An arginine stands out from one of the helices of ATP synthase subunit delta from Bacteroidota, offering a binder both a positive charge and a long stem to lean against. It belongs to a largely helical site, approached here by a 121-residue nanobody. All structures and changes in binding come from a computational model that judges predicted interfaces, and none is measured.

Target sequence, possibly a single domain of the protein: MNEGLIASRYAGALLQYAIEHHADTDLYHMMKQVADCYLNVPDLGRTFGNWTLDTEKRKALFLDLFPGYNPQSLDVLSNFLDLLIRQRRENAMHSVSLQYADKYRDRHGIIYGVFTTTLPPDDGLLEKIRNLLNPGNPEKVELEWKEDPDLIGGFTLTLGMNEWDASLRTRLREVGKSYGLKEFY

Starting nanobody: QVQLQESGGGLVQAGGSLRLSCAASGTTFGQFLMGWYRQAPGKEREFVAAILSEWFTFYADSVKGRFTISRDNAKNTVYLQMNSLKPEDTAVYYCAVGPDILDDEDSPKYWGQGTQVTVSS

Modelled complex:
Amino acid sequence: MNEGLIASRYAGALLQYAIEHHADTDLYHMMKQVADCYLNVPDLGRTFGNWTLDTEKRKALFLDLFPGYNPQSLDVLSNFLDLLIRQRRENAMHSVSLQYADKYRDRHGIIYGVFTTTLPPDDGLLEKIRNLLNPGNPEKVELEWKEDPDLIGGFTLTLGMNEWDASLRTRLREVGKSYGLKEFY
Amino acid sequence: QVQLQESGGGLVQAGGSLRLSCAASGTTFGQFLMGWYRQAPGKEREFVAAILSEWFTFYADSVKGRFTISRDNAKNTVYLQMNSLKPEDTAVYYCAVGPDILDDEDSPKYWGQGTQVTVSS
Repeated sequence: MNEGLIASRYAGALLQYAIEHHADTDLYHMMKQVADCYLNVPDLGRTFGNWTLDTEKRKALFLDLFPGYNPQSLDVLSNFLDLLIRQRRENAMHSVSLQYADKYRDRHGIIYGVFTTTLPPDDGLLEKIRNLLNPGNPEKVELEWKEDPDLIGGFTLTLGMNEWDASLRTRLREVGKSYGLKEFY
Repeated sequence: QVQLQESGGGLVQAGGSLRLSCAASGTTFGQFLMGWYRQAPGKEREFVAAILSEWFTFYADSVKGRFTISRDNAKNTVYLQMNSLKPEDTAVYYCAVGPDILDDEDSPKYWGQGTQVTVSS
């Protein structure tokens, strides 16, 4: 019940620490990759939580993913991994990675959405959608594309909340039509 | 035996500030989180803020941006600077220590006697 709250508190602490060390943007990219690793590597959580493994080996599960980042940003991640291990909260790491990304986006005014179609969308379509979602700052719209082969001739856009502005839905439908997407689900 | 002694509570007008202190004795808490809970009349204790080392600070959403936690490890003391106080901040504030301090469901195993903070409108 409170596991999400605990992870939220750790994610907030990480964000504050990363900001103080000018590493919050690097940590954002790292945490997105960590979250992806949890989805693609089923044993990651079990291995990170295995207290019989050496601490440095457990930290390397994450640190070795990011050899190209500057040492200051890697130190922030390393110190945070030490924190989780010392506090015996290794099982929060997946949720922390997700909540860090959300908190970072909230702080920086980044709108995040998942755009789902059968084929990769045209760059012009993506730019029109970004301008609809954040007029004046379309660069602060992050759209993740996902493939759905069953979505014949249509598209969806998910923006966190379930409710949509009727005006925005109409404009998105019209933009989709101009690119040959006849339905908006 | 671990003892925690709070000080710095009192009566203040809305918008005002107070600084709470908590001195720990009986053992060294360098590895553990130290922080604050509060309990308003008729309500359960709730997490306020915690600190582990000078690097990691933790805040409840209701106080973020208004309260600042800090720590003096040489004095084994934690501080809570409370700014922009509101009547809903009225509560007994308890210093707490331990890894369970971040979980509202679990009571911390070590905490002090509390100090009253009253914010008048």

Numbering is sequential along each chain and follows no antibody scheme. The arginine is the target's Arg9, which initially meets the binder's framework residue Phe47, Phe58 in CDR2, and Leu102 and Asp104 in CDR3. The rest of CDR2 reaches toward the target's Tyr17, Asn79, Phe80 and Leu83. Each mutant is made from the running best and compared with it.

## Leu52 and Phe58

The first mutant combines Leu52 to Asp with Phe58 to Tyr, both in CDR2, and computed binding goes down. Originally, Leu52 rests on the target's Leu83, and Phe58 lies against its Arg9, Tyr10 and Ala13. The mutant cannot be placed reliably. A charge or a hydroxyl could be costly to bury on these surfaces, but the swaps cannot be judged separately. The starting design stays.

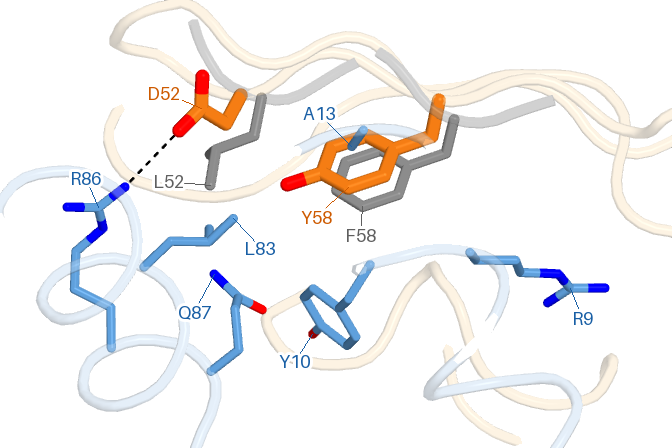
Leu52 to Asp and Phe58 to Tyr near target Arg9, Tyr10, Ala13 and Leu83, with old side chains gray, new ones orange and target residues blue. The close-ups each come from a single predicted structure, whose polar contacts are dashed; the discussion ignores those that don't recur across predictions.

## Thr57

Changing Thr57 to Lys in CDR2 is predicted to be helpful. The threonine grazes the target's Ala13 and Gln16, and the lysine only brushes Ala13, so these contacts do not explain the gain. This mutant becomes the running best.

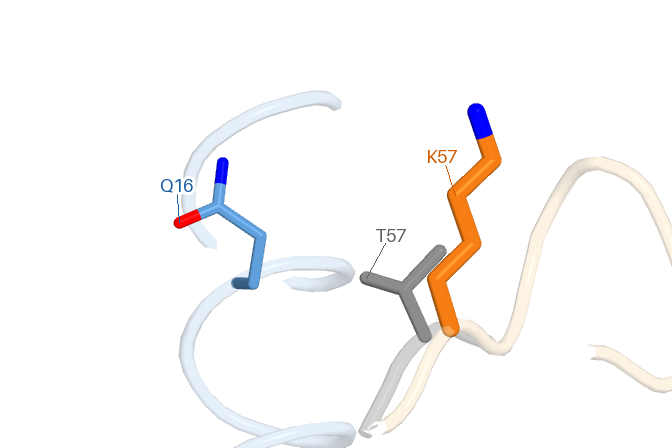
Thr57 to Lys beside target Gln16.

## Glu54

With Glu54 to Ala, also in CDR2, the binder comes out behind in the prediction. Neither side chain keeps a stable contact with the target. Longer-range attraction to the site's arginines might matter, but the contacts offer no answer. Glu54 is retained.

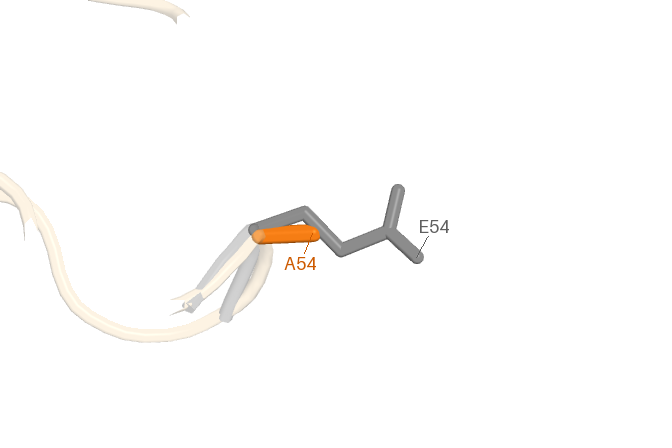
Glu54 to Ala, with no target residue near enough to draw.

## Phe56

Swapping Phe56 to Leu sends computed binding sharply down. This CDR2 ring nestles among the target's Tyr17, Asn79, Phe80 and Leu83, whereas the leucine mutant has no dependable placement. Leucine is hydrophobic too, which suggests that the pocket needs the size and flat shape of the ring. The swap is dropped.

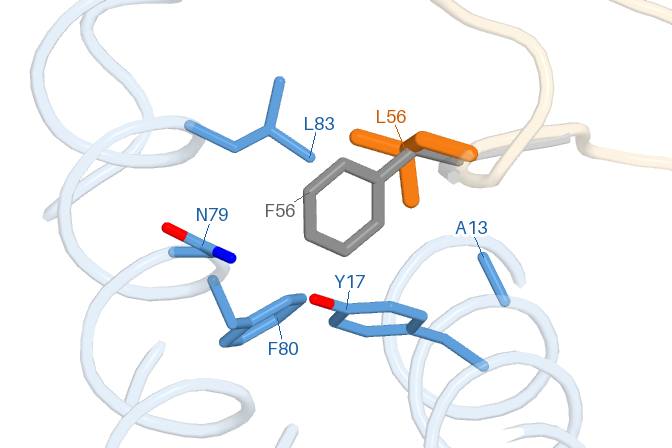
Phe56 to Leu among target Ala13, Tyr17, Asn79, Phe80 and Leu83.

## Phe56 and Phe58

Together, Phe56 to Val and Phe58 to Ala are predicted to be very harmful. The two rings cover adjoining parts of the target, from Arg9 and Tyr10 across to Tyr17, Phe80 and Leu83. With both shortened, the model cannot settle on a complex, probably because so much hydrophobic packing is removed. Both phenylalanines stay.

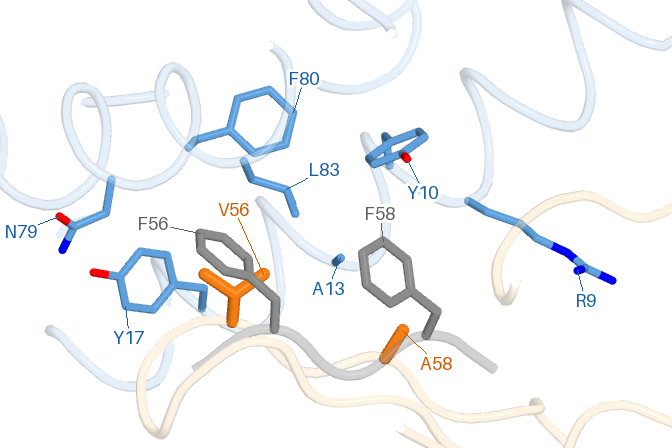
Phe56 to Val and Phe58 to Ala facing target Arg9, Tyr10, Tyr17, Phe80 and Leu83.

## Phe32 and Phe58

The mutant carrying Phe32 to Leu in CDR1 and Phe58 to Lys falls far behind in the prediction. Phe32 has no lasting target contact to lose, while Phe58 sits against the target's Arg9, Tyr10, Ala13 and Leu83. The new pose is uncertain. A positive charge beside Arg9 is a plausible culprit, though Phe32 could also support its own loop. Neither swap is kept.

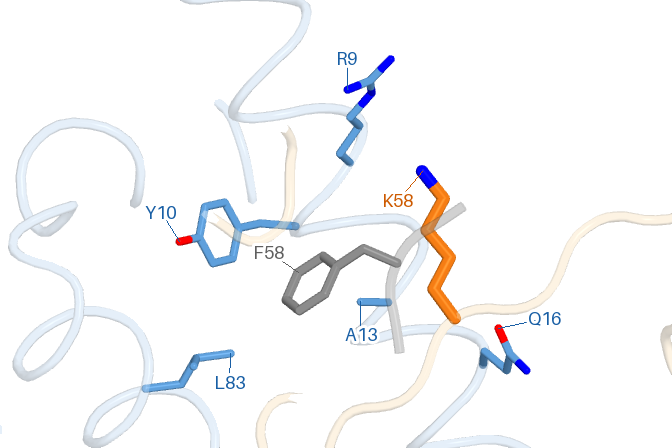
Phe58 to Lys near target Arg9, Tyr10, Ala13, Gln16 and Leu83.

## Ser53 and Pro99

Next come Ser53 to Trp in CDR2 and Pro99 to Asp in CDR3, and computed binding goes up substantially. Where proline merely skims the target's Gln87, aspartate forms a salt bridge with Arg86, and a backbone hydrogen bond links it to Gln87. Ser53 has no regular partner, and its replacement only lightly touches the target's Asn79 and Arg86.

The binder's Gln31 and Leu52 also engage Arg86, and its Lys57 meets Gln16, while Leu33, Leu102 and Asp103 each give up a contact. The new charge pairing is an attractive explanation, but neither swap is tested alone. Both enter the running best.

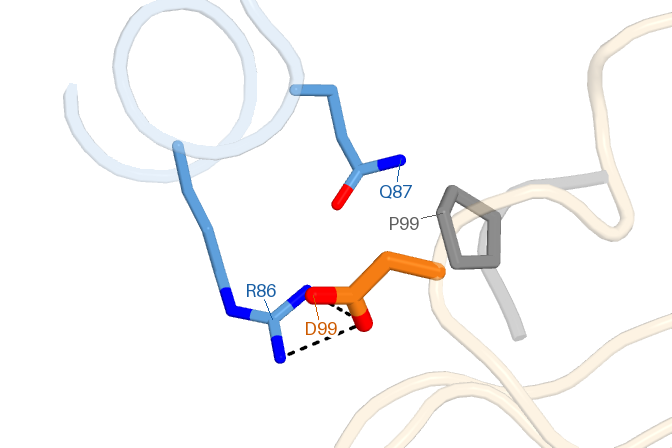
Pro99 to Asp beside target Arg86 and Gln87, with the old binder laid onto the new pose.

## Glu105

Shortening Glu105 to Asp in CDR3 leaves computed binding about level. Glutamate makes a hydrogen bond to the backbone of the target's Met1, a residue that the shorter aspartate only grazes. That bond at the tip of the chain seems to be worth little. The running best keeps Glu105.

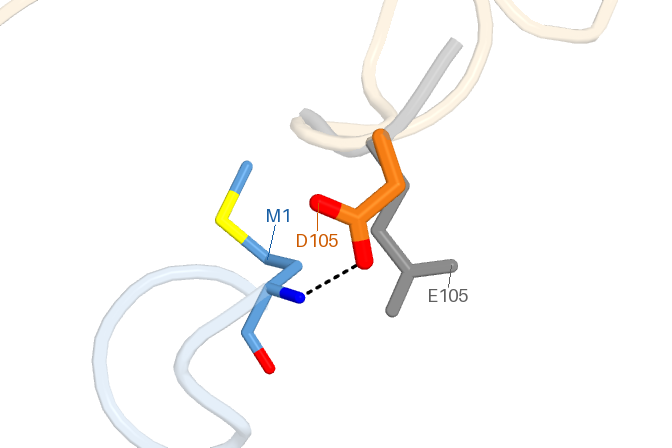
Glu105 to Asp next to target Met1.

## Trp55 and Phe58

Pairing Trp55 to Val with Phe58 to Tyr, both in CDR2, lowers computed binding steeply. In the running best, Trp55 leans on the target's Tyr17 and Asn79, and Phe58 covers the patch around Tyr10. The mutant yields no trustworthy pose and is set aside. Both mutants with Tyr58 fare poorly, hinting that its hydroxyl fits badly, although each carries a second swap.

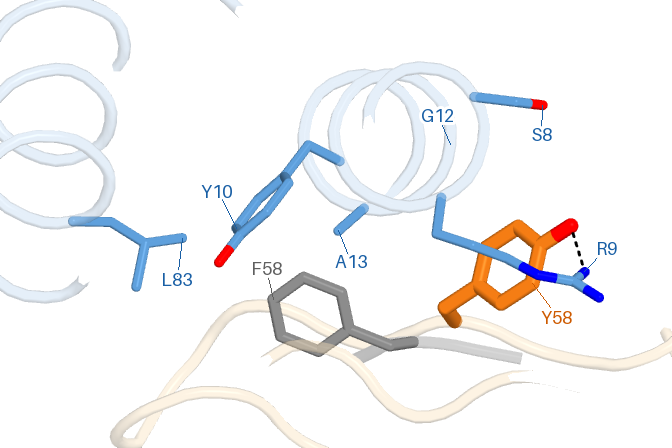
Phe58 to Tyr near target Arg9, Tyr10, Gly12, Ala13 and Leu83.

## Lys57 and Asp104

Lys57 to His in CDR2, combined with Asp104 to Tyr in CDR3, comes out far behind in the prediction. By now Lys57 lies along the target's Gln16 and forms a salt bridge with Glu20, while Asp104 touches Met1 and pairs with Arg9. The mutant's position is unresolved. Replacing both charges with mostly neutral rings probably sacrifices those bridges, with each swap's share unknown. Both are discarded.

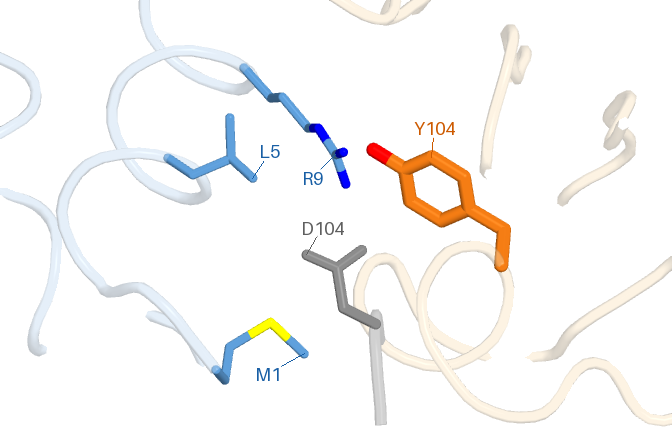
Asp104 to Tyr near target Met1, Leu5 and Arg9, with the mutant laid onto the earlier design's pose.

## Glu105 again

Reversing a charge with Glu105 to Lys is predicted to be harmless, though no real help. The hydrogen bond to the target's Met1 disappears, and lysine finds no steady partner. Elsewhere, the binder's Trp53 gains contact with Asp82 and Leu83, Leu102 regains its backbone hydrogen bond to Arg9, and Leu52 leaves Arg86. Position 105 appears tolerant, and the running best is unchanged.

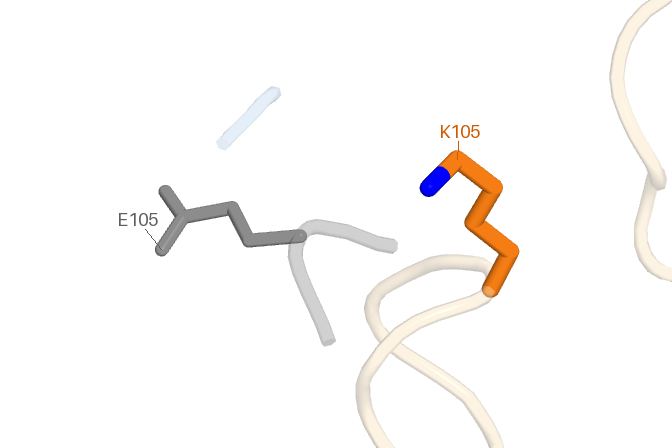
Glu105 to Lys, with the old binder laid onto the new pose and no target residue close enough to show.

## Leu33

Trimming Leu33 to Val in CDR1 brings a large drop in computed binding. Both side chains make only glancing contact with the target's Gln87. However, the binder's Asp99 loses its salt bridge with Arg86, even as other contacts appear, including one between Asp100 and the target's Arg89. Leucine may help position the neighbouring loops, an indirect role that remains an inference. Leu33 stays.

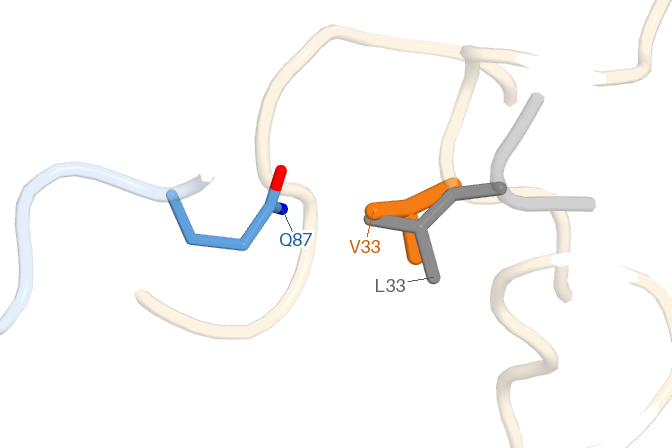
Leu33 to Val beside target Gln87.

## Phe58

On its own, Phe58 to Gly is predicted to be severely harmful. Glycine keeps none of the ring's contacts with the target's Arg9, Tyr10, Ala13 and Leu83, and the pose shifts. The binder's Phe56 comes away from Tyr17, Asn79 and Phe80, while Trp55 moves against Phe80 and Leu83. Phe58 therefore seems to hold its neighbour in place as well as supplying its own packing, and it is retained.

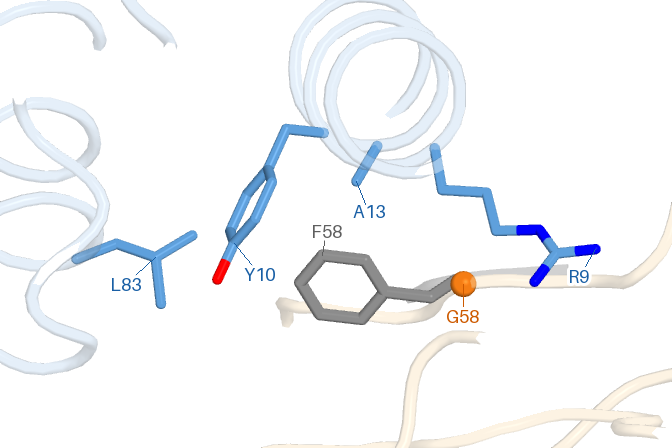
Phe58 to Gly opposite target Arg9, Tyr10, Ala13 and Leu83.

## Phe56 and Asp103

Computed binding goes down heavily with Phe56 to Tyr in CDR2 and Asp103 to Gln in CDR3. Beforehand, Phe56 fills the pocket lined by the target's Ala13, Tyr17, Asn79, Phe80 and Leu83, and Asp103 forms a salt bridge with Arg89. Afterwards no convincing pose emerges. A crowded hydroxyl, the lost charge or both could be responsible. Neither swap goes forward.

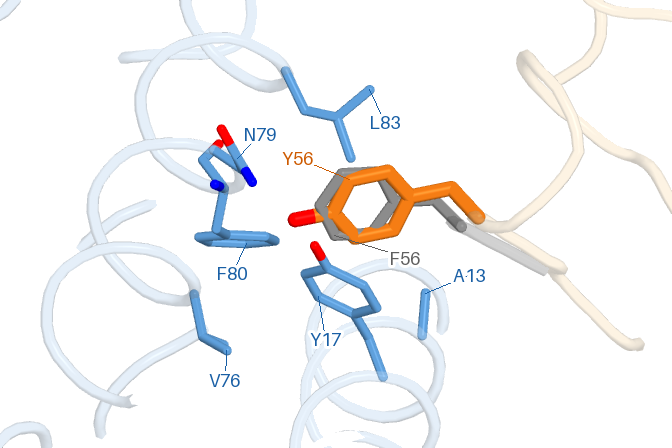
Phe56 to Tyr among target Ala13, Tyr17, Val76, Asn79, Phe80 and Leu83.

## Trp55 and Leu102

A mutant with Trp55 to Gly in CDR2 and Leu102 to Ile in CDR3 comes out ahead in the prediction. Glycine gives up the tryptophan's packing against the target's Tyr17 and Asn79, only brushing Tyr17 and Glu20. Isoleucine keeps the leucine's contact with Tyr10, adds Ile6, and restores the backbone hydrogen bond to Arg9.

Salt bridges also form from the binder's Glu54 to Arg86 and from Asp100 to Arg89. Leu52 moves from Arg86 to Leu83, while Gln31 loses its hydrogen bond to Arg86 and Phe58 its contact with Leu83. Credit cannot be divided between the swaps, but the large ring at 55 is dispensable in this combination. Both join the running best.

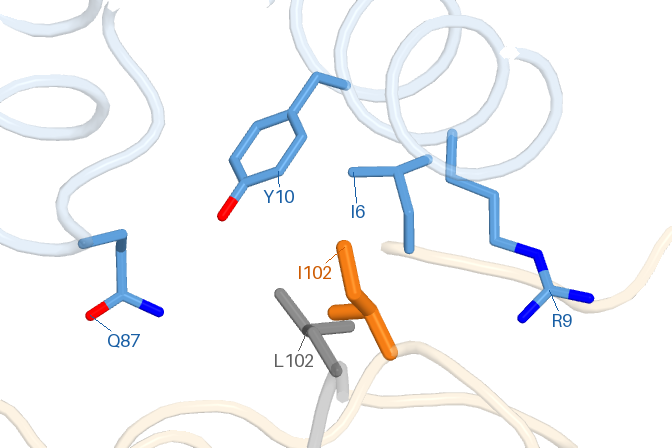
Leu102 to Ile near target Ile6, Arg9, Tyr10 and Gln87.

## Leu52

Reducing Leu52 to Ala in CDR2 makes computed binding go up. Leucine presses against the target's Leu83, whereas alanine only skims Leu83 and Arg86. Meanwhile the binder's Phe56 reaches Leu14, and Leu33 settles back onto Gln87. A smaller side chain may let its neighbours seat more closely. If position 52 contributed to the earlier loss with aspartate, charge is thus a likelier cause than reduced size. The swap is carried forward.

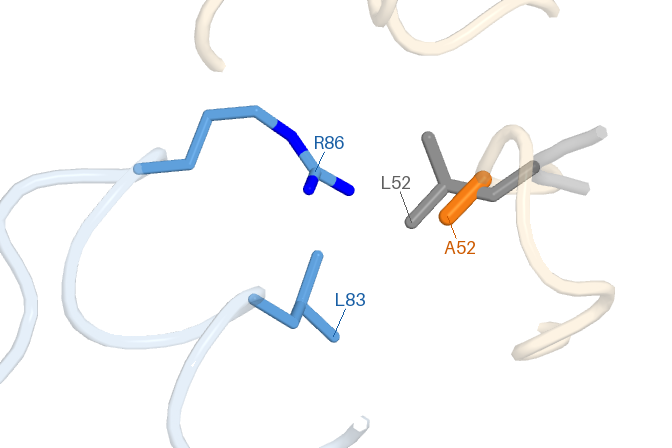
Leu52 to Ala beside target Leu83 and Arg86.

## What the target wants

The best design overall carries Ala52, Trp53, Gly55, Lys57, Asp99 and Ile102. It comes out far ahead of the start in the prediction, with a confidently modelled interface.

Final nanobody: QVQLQESGGGLVQAGGSLRLSCAASGTTFGQFLMGWYRQAPGKEREFVAAIAWEGFKFYADSVKGRFTISRDNAKNTVYLQMNSLKPEDTAVYYCAVGDDIIDDEDSPKYWGQGTQVTVSS

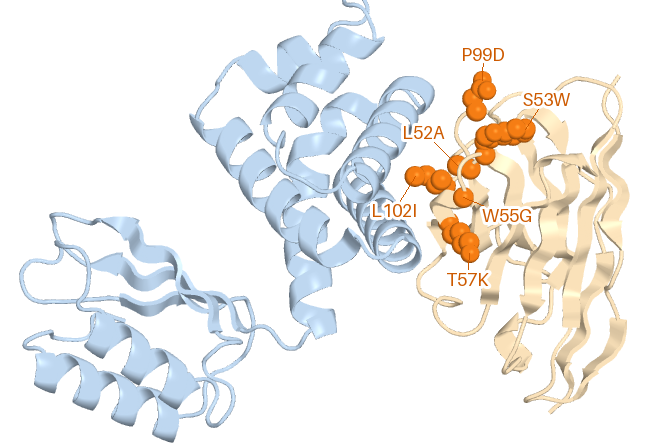
The whole final complex, with the target pale blue, the binder pale orange and side chains that differ from the start as orange spheres.

The predictions favor two phenylalanines at the centre of the binder. Phe56 fills the target's pocket around Leu14, Tyr17, Phe80 and Leu83, and Phe58 covers Arg9, Tyr10 and Ala13. Supporting them are Ile102 against the target's Ile6 and Tyr10, Phe47 against Arg9, and Leu33 against Gln87. Small residues suit position 52 and, at least alongside Ile102, position 55.

Around this core, the predictions favor complementary charges. In the final model, the binder's Glu54, Asp100 and Asp103 pair with the target's Arg86, Arg89 and Arg9 respectively, and Lys57 pairs with Glu20. Acidic partners change between models, with Asp99 finally holding only its backbone hydrogen bond to Gln87, so an acidic surface may matter more than any fixed pairing. Position 105 accepts either charge, and the binder's Lys64 remains an untested like-charge neighbour of the target's Lys103.

On this evidence, avoid shrinking either central phenylalanine, shortening Leu33 or removing the acid at 54. Polar groups at 52, 56 or 58 and the loss of charges at 57, 103 or 104 also look risky in the predictions, although those warnings rest on paired swaps.